Shaping a minibinder against a Pseudomonas ferredoxin-type protein

The starting design is a 94-residue helical minibinder, set against a 2Fe-2S ferredoxin-type domain-containing protein from Pseudomonas sp. SSM44. All structures and binding effects here are model predictions, and experiments might disagree.

Target sequence: MANRSLQLTLNGNAAEPVDIPDDLLMIDYLHEYKNLTGSRLGCGQGICHACVVIVDNPDGTSEEVRTCITGAHYFAGKRVRTIEGHATRDDEGKVTQLNPIQQRFVDEFAFQCSYCAPGFVNAATVLVEKLQRQPVAKSQLEKVVEDSLGHHICRCTGYVRYFSATRNVLTELGLVREG

Starting design: GSPFRDVFENLFGIILLVGDYNPFQVLKLQFEEDEERMRRFVRRMVENGFSAEDVRQVFELIREQVDPDDREEYRRFVDRFMRVFEEEERRYHQ

In silico complex, binder last:
Amino acid sequence: MANRSLQLTLNGNAAEPVDIPDDLLMIDYLHEYKNLTGSRLGCGQGICHACVVIVDNPDGTSEEVRTCITGAHYFAGKRVRTIEGHATRDDEGKVTQLNPIQQRFVDEFAFQCSYCAPGFVNAATVLVEKLQRQPVAKSQLEKVVEDSLGHHICRCTGYVRYFSATRNVLTELGLVREG
Amino acid sequence: GSPFRDVFENLFGIILLVGDYNPFQVLKLQFEEDEERMRRFVRRMVENGFSAEDVRQVFELIREQVDPDDREEYRRFVDRFMRVFEEEERRYHQ
Repeated sequence: MANRSLQLTLNGNAAEPVDIPDDLLMIDYLHEYKNLTGSRLGCGQGICHACVVIVDNPDGTSEEVRTCITGAHYFAGKRVRTIEGHATRDDEGKVTQLNPIQQRFVDEFAFQCSYCAPGFVNAATVLVEKLQRQPVAKSQLEKVVEDSLGHHICRCTGYVRYFSATRNVLTELGLVREG
Repeated sequence: GSPFRDVFENLFGIILLVGDYNPFQVLKLQFEEDEERMRRFVRRMVENGFSAEDVRQVFELIREQVDPDDREEYRRFVDRFMRVFEEEERRYHQ
């Protein structure tokens, strides 16, 4: 397999093009070529969702993609967000503010298994952004949270707290309609 | 899990939420100017039986990843955190 140049946008910045093998997995690209280690290799088989990143589509929608089963070249020309891209940073790269999901997870002690937290943050962030375009009815709140986070596997009690914290953020941001 | 591993995963988990291995920036952002948040976090650690010795050892491991220029400030942060820890230990045992 020949190496080919990969060009994409990572966390709002054009990533330096690099030549990578055709069959390199995205998780390995992030870890070995870009030193973005926040995406976690969990099961390696696409089941636990610890490895997901966000792909932002030109139409303004976003999707989660599991990097442990997806080749890096799939992301050519795409806009990708990883866990490193959610916090607000100053000109020196210093974190100055967590995003609302990150902050709520800290405040409610949502995690005890640090390995799964980046995946849950990404999933919840996609949900928040989706509902900012079209808020959800209160009767559907539990369903949308479960549909968004329910495929993520967490082996500790933090699992329930991820769901609770996410519901609280959605309510706090005014994304839940009466009825 | 062992008490040391539990302490490590709780403190490290806060750092991993950013996905960035600059751990002192995240710890400082969360705790330095919000004493109530620090006390709630410390109280949880005490209630789960974490020892001051284990917590100090985890902070020493984190120190390895702290920018050398920030290590004195980091040490003062750890001293303050551990002072809060000792206060909450005393309250818990009353």

The binder's first helix lays I14, L16 and L17 against target F111, S114 and V121. Its second runs along the target loop from K94 to L98. Its third rests F41 and R44 on target F109, while binder R37 forms a salt bridge with target D107. Each trial alters the running best, initially this design.

What does E9->N do to affinity for the target? Prediction: it leaves it about the same. In the first helix, asparagine only brushes target Q112 and S114, as glutamate did, and now grazes C113 too. The starting design stays.

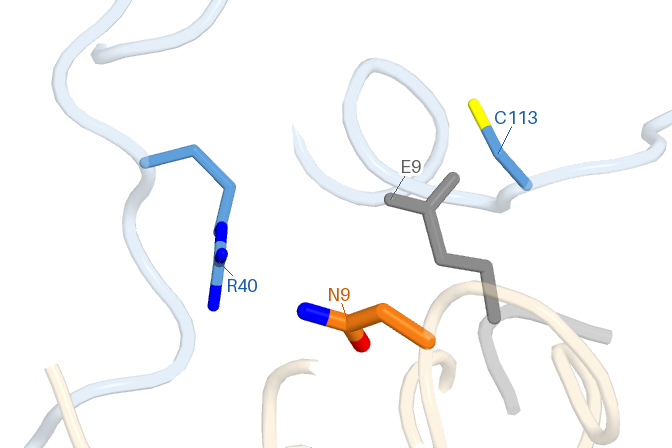
E9->N near target R40 and C113, with the old binder laid onto the new pose, the old side chain gray, the new one orange and target residues blue. Only one of the repeated predictions is pictured each time, with dashes for its possible hydrogen bonds; the discussion ignores those that don't recur across predictions.

Does L17->I/R37->E help or hurt? Prediction: it hurts. No reliable pose emerges, and the pair is dropped. L17 sat against target F105, F111 and V121, and R37 paired with target D107. Putting an acid opposite that aspartate is a plausible cause, though neither change is isolated.

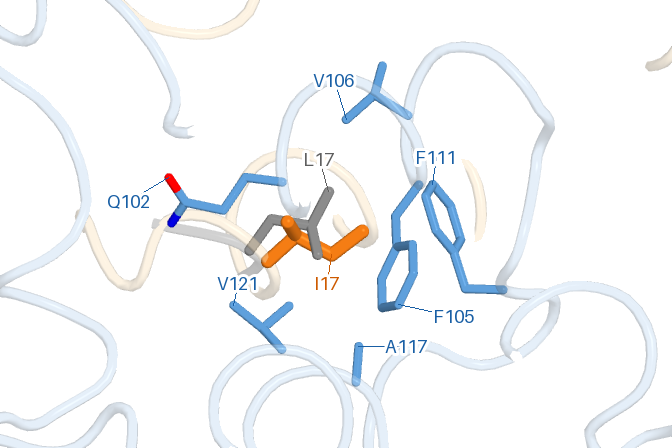
L17->I among target Q102, F105, F111 and V121.

Does I14->Y/L17->R/L29->S improve the fit to the target? Prediction: no, binding worsens. The variant cannot be placed with confidence and is set aside. All three positions held greasy side chains, with L29 against target V95 and T96. Driving a charge into the hydrophobic site at binder position 17 may be especially costly.

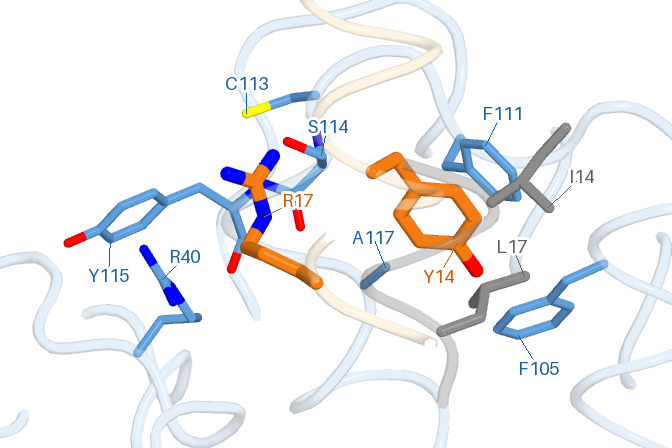
L17->R and I14->Y near target F105, F111 and S114, with the variant laid onto the earlier design's pose.

Should Q25->K go into affinity maturation? Prediction: no, it seems to undermine binding. Q25, in the second helix, lay beside target K94 and hydrogen-bonded to the backbone of target V95. Lysine leaves the pose uncertain, perhaps because it faces another positive charge.

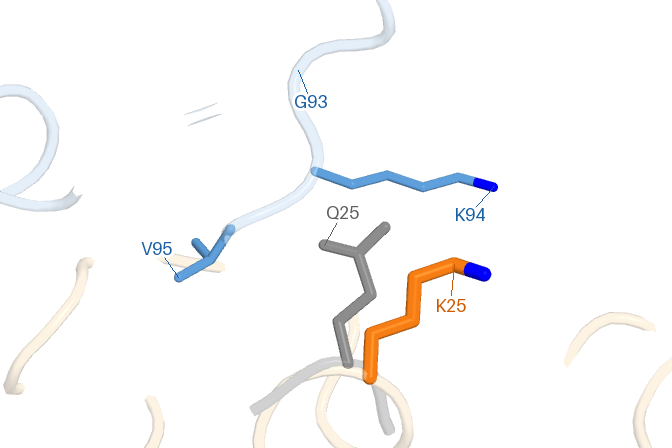
Q25->K beside target K94 and V95.

What does E9->N/L17->I/Y21->T do to affinity? Prediction: it raises it, giving a new running best. N9 now hydrogen-bonds to the backbone of target Q112. I17 keeps the backbone bond to target Q102 and stays against F111 and V121. In the binder's loop, T21 gives up the tyrosine's bonds to target T37 and R40, while nearby V18 gains a backbone bond to target R89. E9->N alone was neutral, so the gain seems to need one or both of its companions.

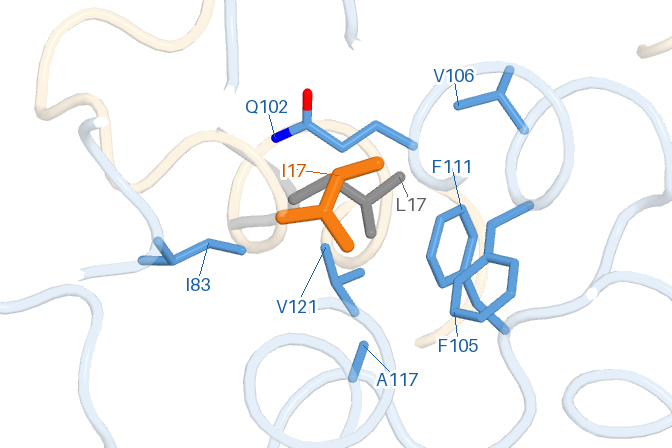
L17->I with target Q102, F111, A117 and V121.

Does N48->E help or hurt? Prediction: it helps. This third-helix asparagine hardly reached target F109 and R161. Glutamate lies against the ring and forms a salt bridge with the arginine, a likely source of the gain. Binder N9 also picks up a hydrogen bond to target S114. E48 joins the running best.

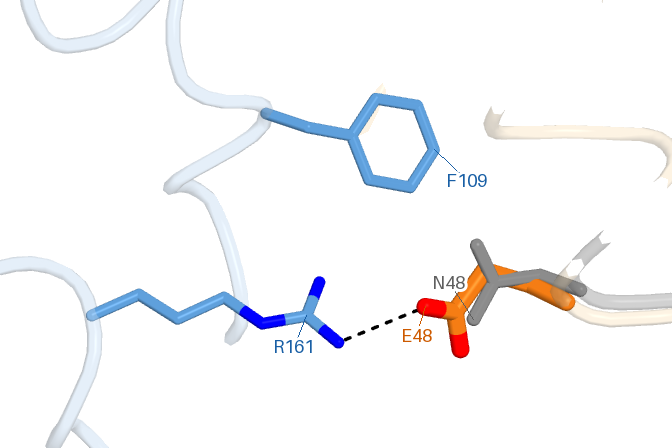
N48->E next to target F109 and R161.

Does L29->R/R44->K/E48->R improve complementarity? Prediction: no, binding worsens sharply. With no trustworthy pose, the explanation is inference: R48 would turn the salt bridge with target R161 into a repulsion, and R29 puts a charge where leucine met target V95 and T96. None of the three is kept.

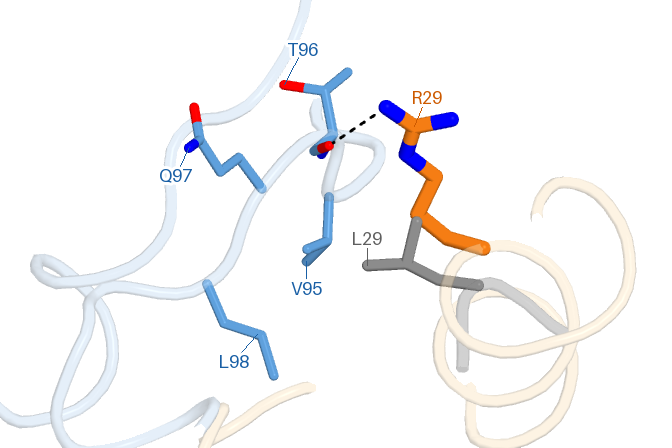
L29->R along the target loop from V95 to L98.

Should R37->M be carried forward? Prediction: no, it appears to weaken binding. Methionine touches target V106 but cannot make the salt bridge to D107. Together with the earlier glutamate variant, this suggests the position needs its positive charge.

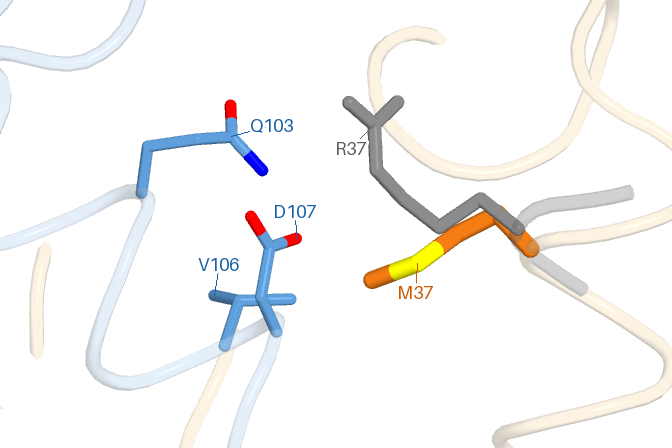
R37->M near target Q103, V106 and D107.

What happens to affinity with G13->L? Prediction: it falls. Glycine in the first helix only skimmed target F111 and S114, whereas leucine presses against both and C113. But binder N9 loses its bond to target S114, and I14 loses target F111. The bulk probably displaces its neighbors, so glycine stays.

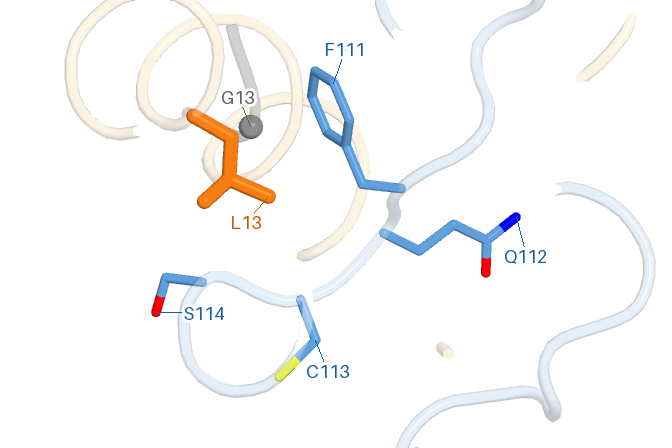
G13->L beside target F111, C113 and S114.

Is L16->Y a help or a hindrance? Prediction: a help. Leucine, also in the first helix, touched target S114. Tyrosine keeps that contact and extends to target R40, Y115 and P118. A broad ring with a polar tip seems to suit this partly polar surface, and Y16 enters the running best.

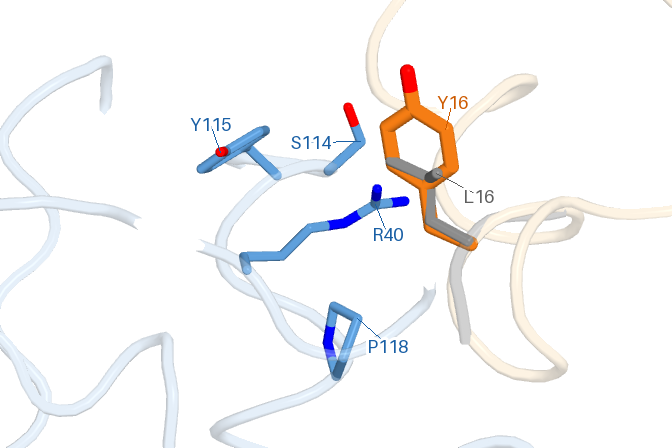
L16->Y with target R40, S114, Y115 and P118.

Does L29->F make a better match to the target? Prediction: no, binding worsens. The ring reaches beyond target V95 and T96 to Q97 and L98. However, binder Q30 loses target L98, Y16 loses target P118, and N9 loses a bond to target S114. The larger residue may shift the whole binder, and leucine is retained.

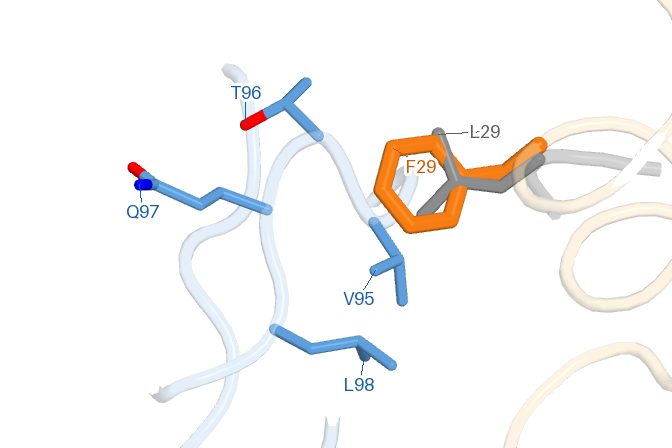
L29->F against target V95, T96, Q97 and L98.

Should N9->T/Q25->L go into affinity maturation? Prediction: no, it seems to undermine binding badly. N9 was hydrogen-bonding to target Q112 and S114, whereas the shorter threonine merely touches C113. L25 stays beside target K94 much as glutamine did. The lost bonds are the likelier cause, although the changes come together.

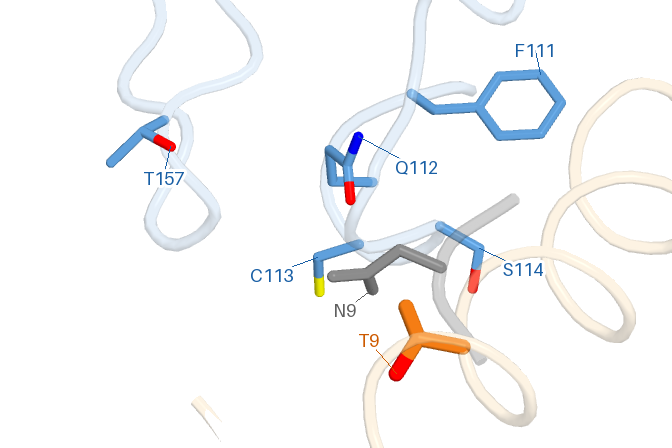
N9->T near target Q112, C113, S114 and T157.

What does R44->N do to affinity? Prediction: it reduces it greatly, so arginine stays. This is surprising, since asparagine still touches target F109 and removes a positive charge near target R161. The local contacts don't explain the drop, though binder N9, I14 and Y16 each loosen their hold.

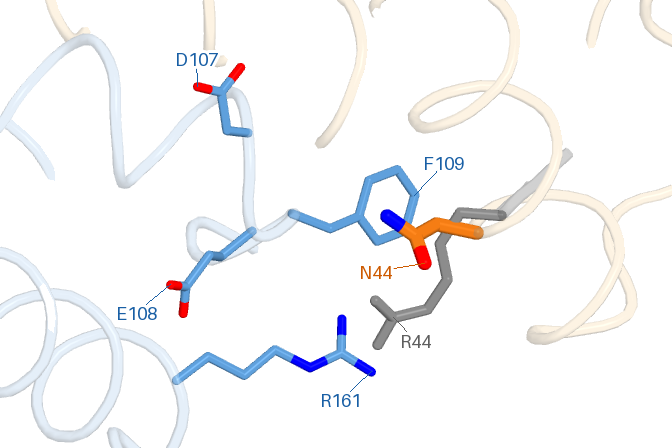
R44->N near target E108, F109 and R161.

Does N10->R/Q25->D help or hurt? Prediction: it helps, and the pair joins the running best. N10 rested on target F109. Arginine spans F109 and F111 and hydrogen-bonds to the F111 backbone, despite the like charge of nearby target R161. D25 remains beside target K94, where a negative charge plausibly suits. Binder R44 also gains a bond to the backbone of target E108. The credit cannot be divided between the changes.

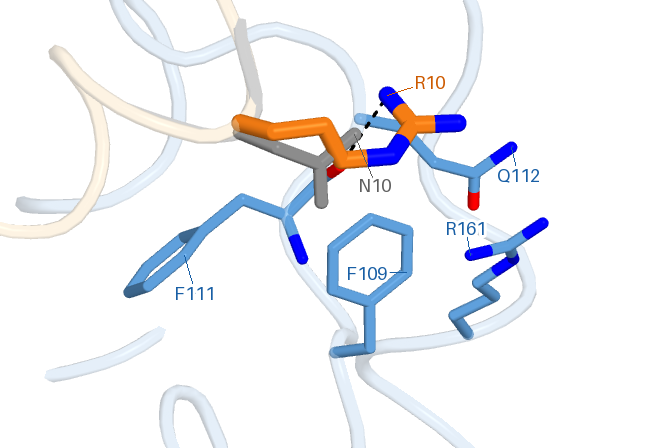
N10->R with target F109, F111 and R161.

Does T21->G improve the fit? Prediction: no, binding becomes much worse, and threonine is kept. Neither residue holds a lasting contact with the target, yet binder N9 loses its grip on target S114. Glycine may make the loop too flexible to position the first helix, though the contacts cannot establish that.

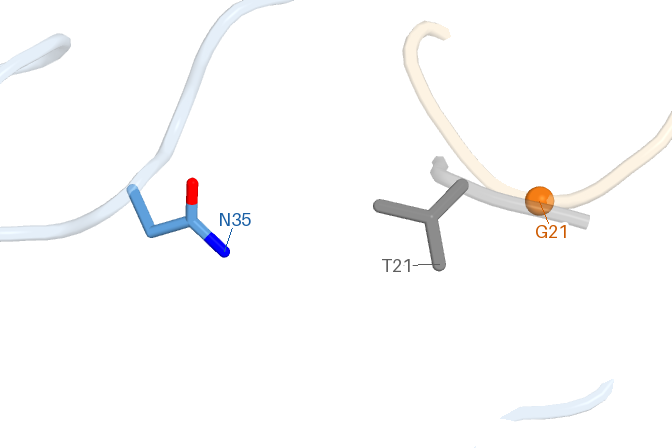
T21->G with target N35.

Should L29->F/R44->N be carried forward? Prediction: no, it seems to weaken binding severely. F29 again spreads toward target Q97 and L98, N44 lacks the arginine's bond to the backbone of target E108, and binder N9 lets go of target S114. Each change was unfavorable alone, and combining them rescues neither.

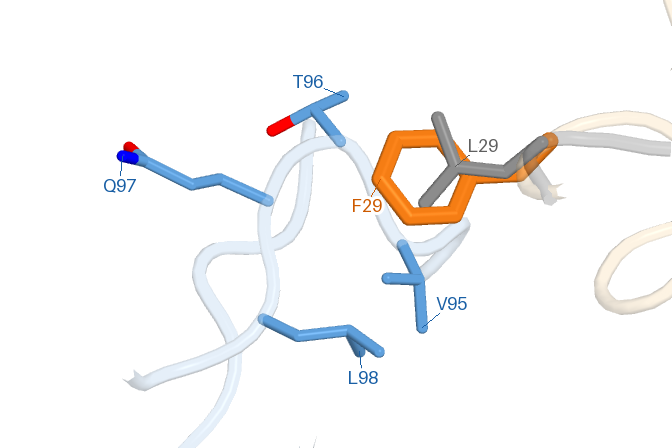
L29->F beside the target loop from V95 to L98.

The overall best carries E9->N/N10->R/L16->Y/L17->I/Y21->T/Q25->D/N48->E. It is predicted to bind far better than the starting design, with a confidently modelled interface.

Final design: GSPFRDVFNRLFGIIYIVGDTNPFDVLKLQFEEDEERMRRFVRRMVEEGFSAEDVRQVFELIREQVDPDDREEYRRFVDRFMRVFEEEERRYHQ

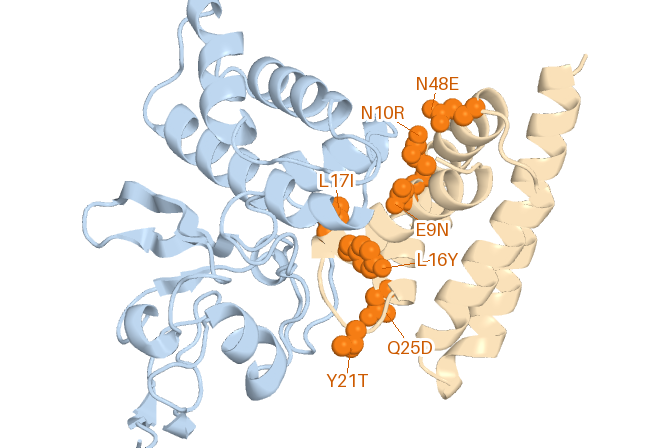
The final complex, with the target pale blue, the binder pale orange and side chains that differ from the start as orange spheres.

The predictions favor a binder that covers the target's F109, F111 and V121 and surrounds that greasy surface with well-placed polar groups. In the first helix, that means aliphatic residues at 14 and 17, a tyrosine at 16 reaching target R40 and P118, and glycine at 13. Asparagine at 9 supplies hydrogen bonds around target S114, which weaken in many of the poorer variants, and arginine at 10 bonds to the target's F111 backbone.

In the other helices, the predictions favor leucine at 29 against target V95 and T96, arginine at 37 for target D107, arginine at 44 over target F109, and glutamate at 48 for target R161. Aspartate at 25 appears to suit target K94. They argue against positive charges at 17, 25, 29 or 48, extra bulk at 13 or 29, a short side chain at 44, and glycine at 21, even though that loop position makes no lasting contact in the best design.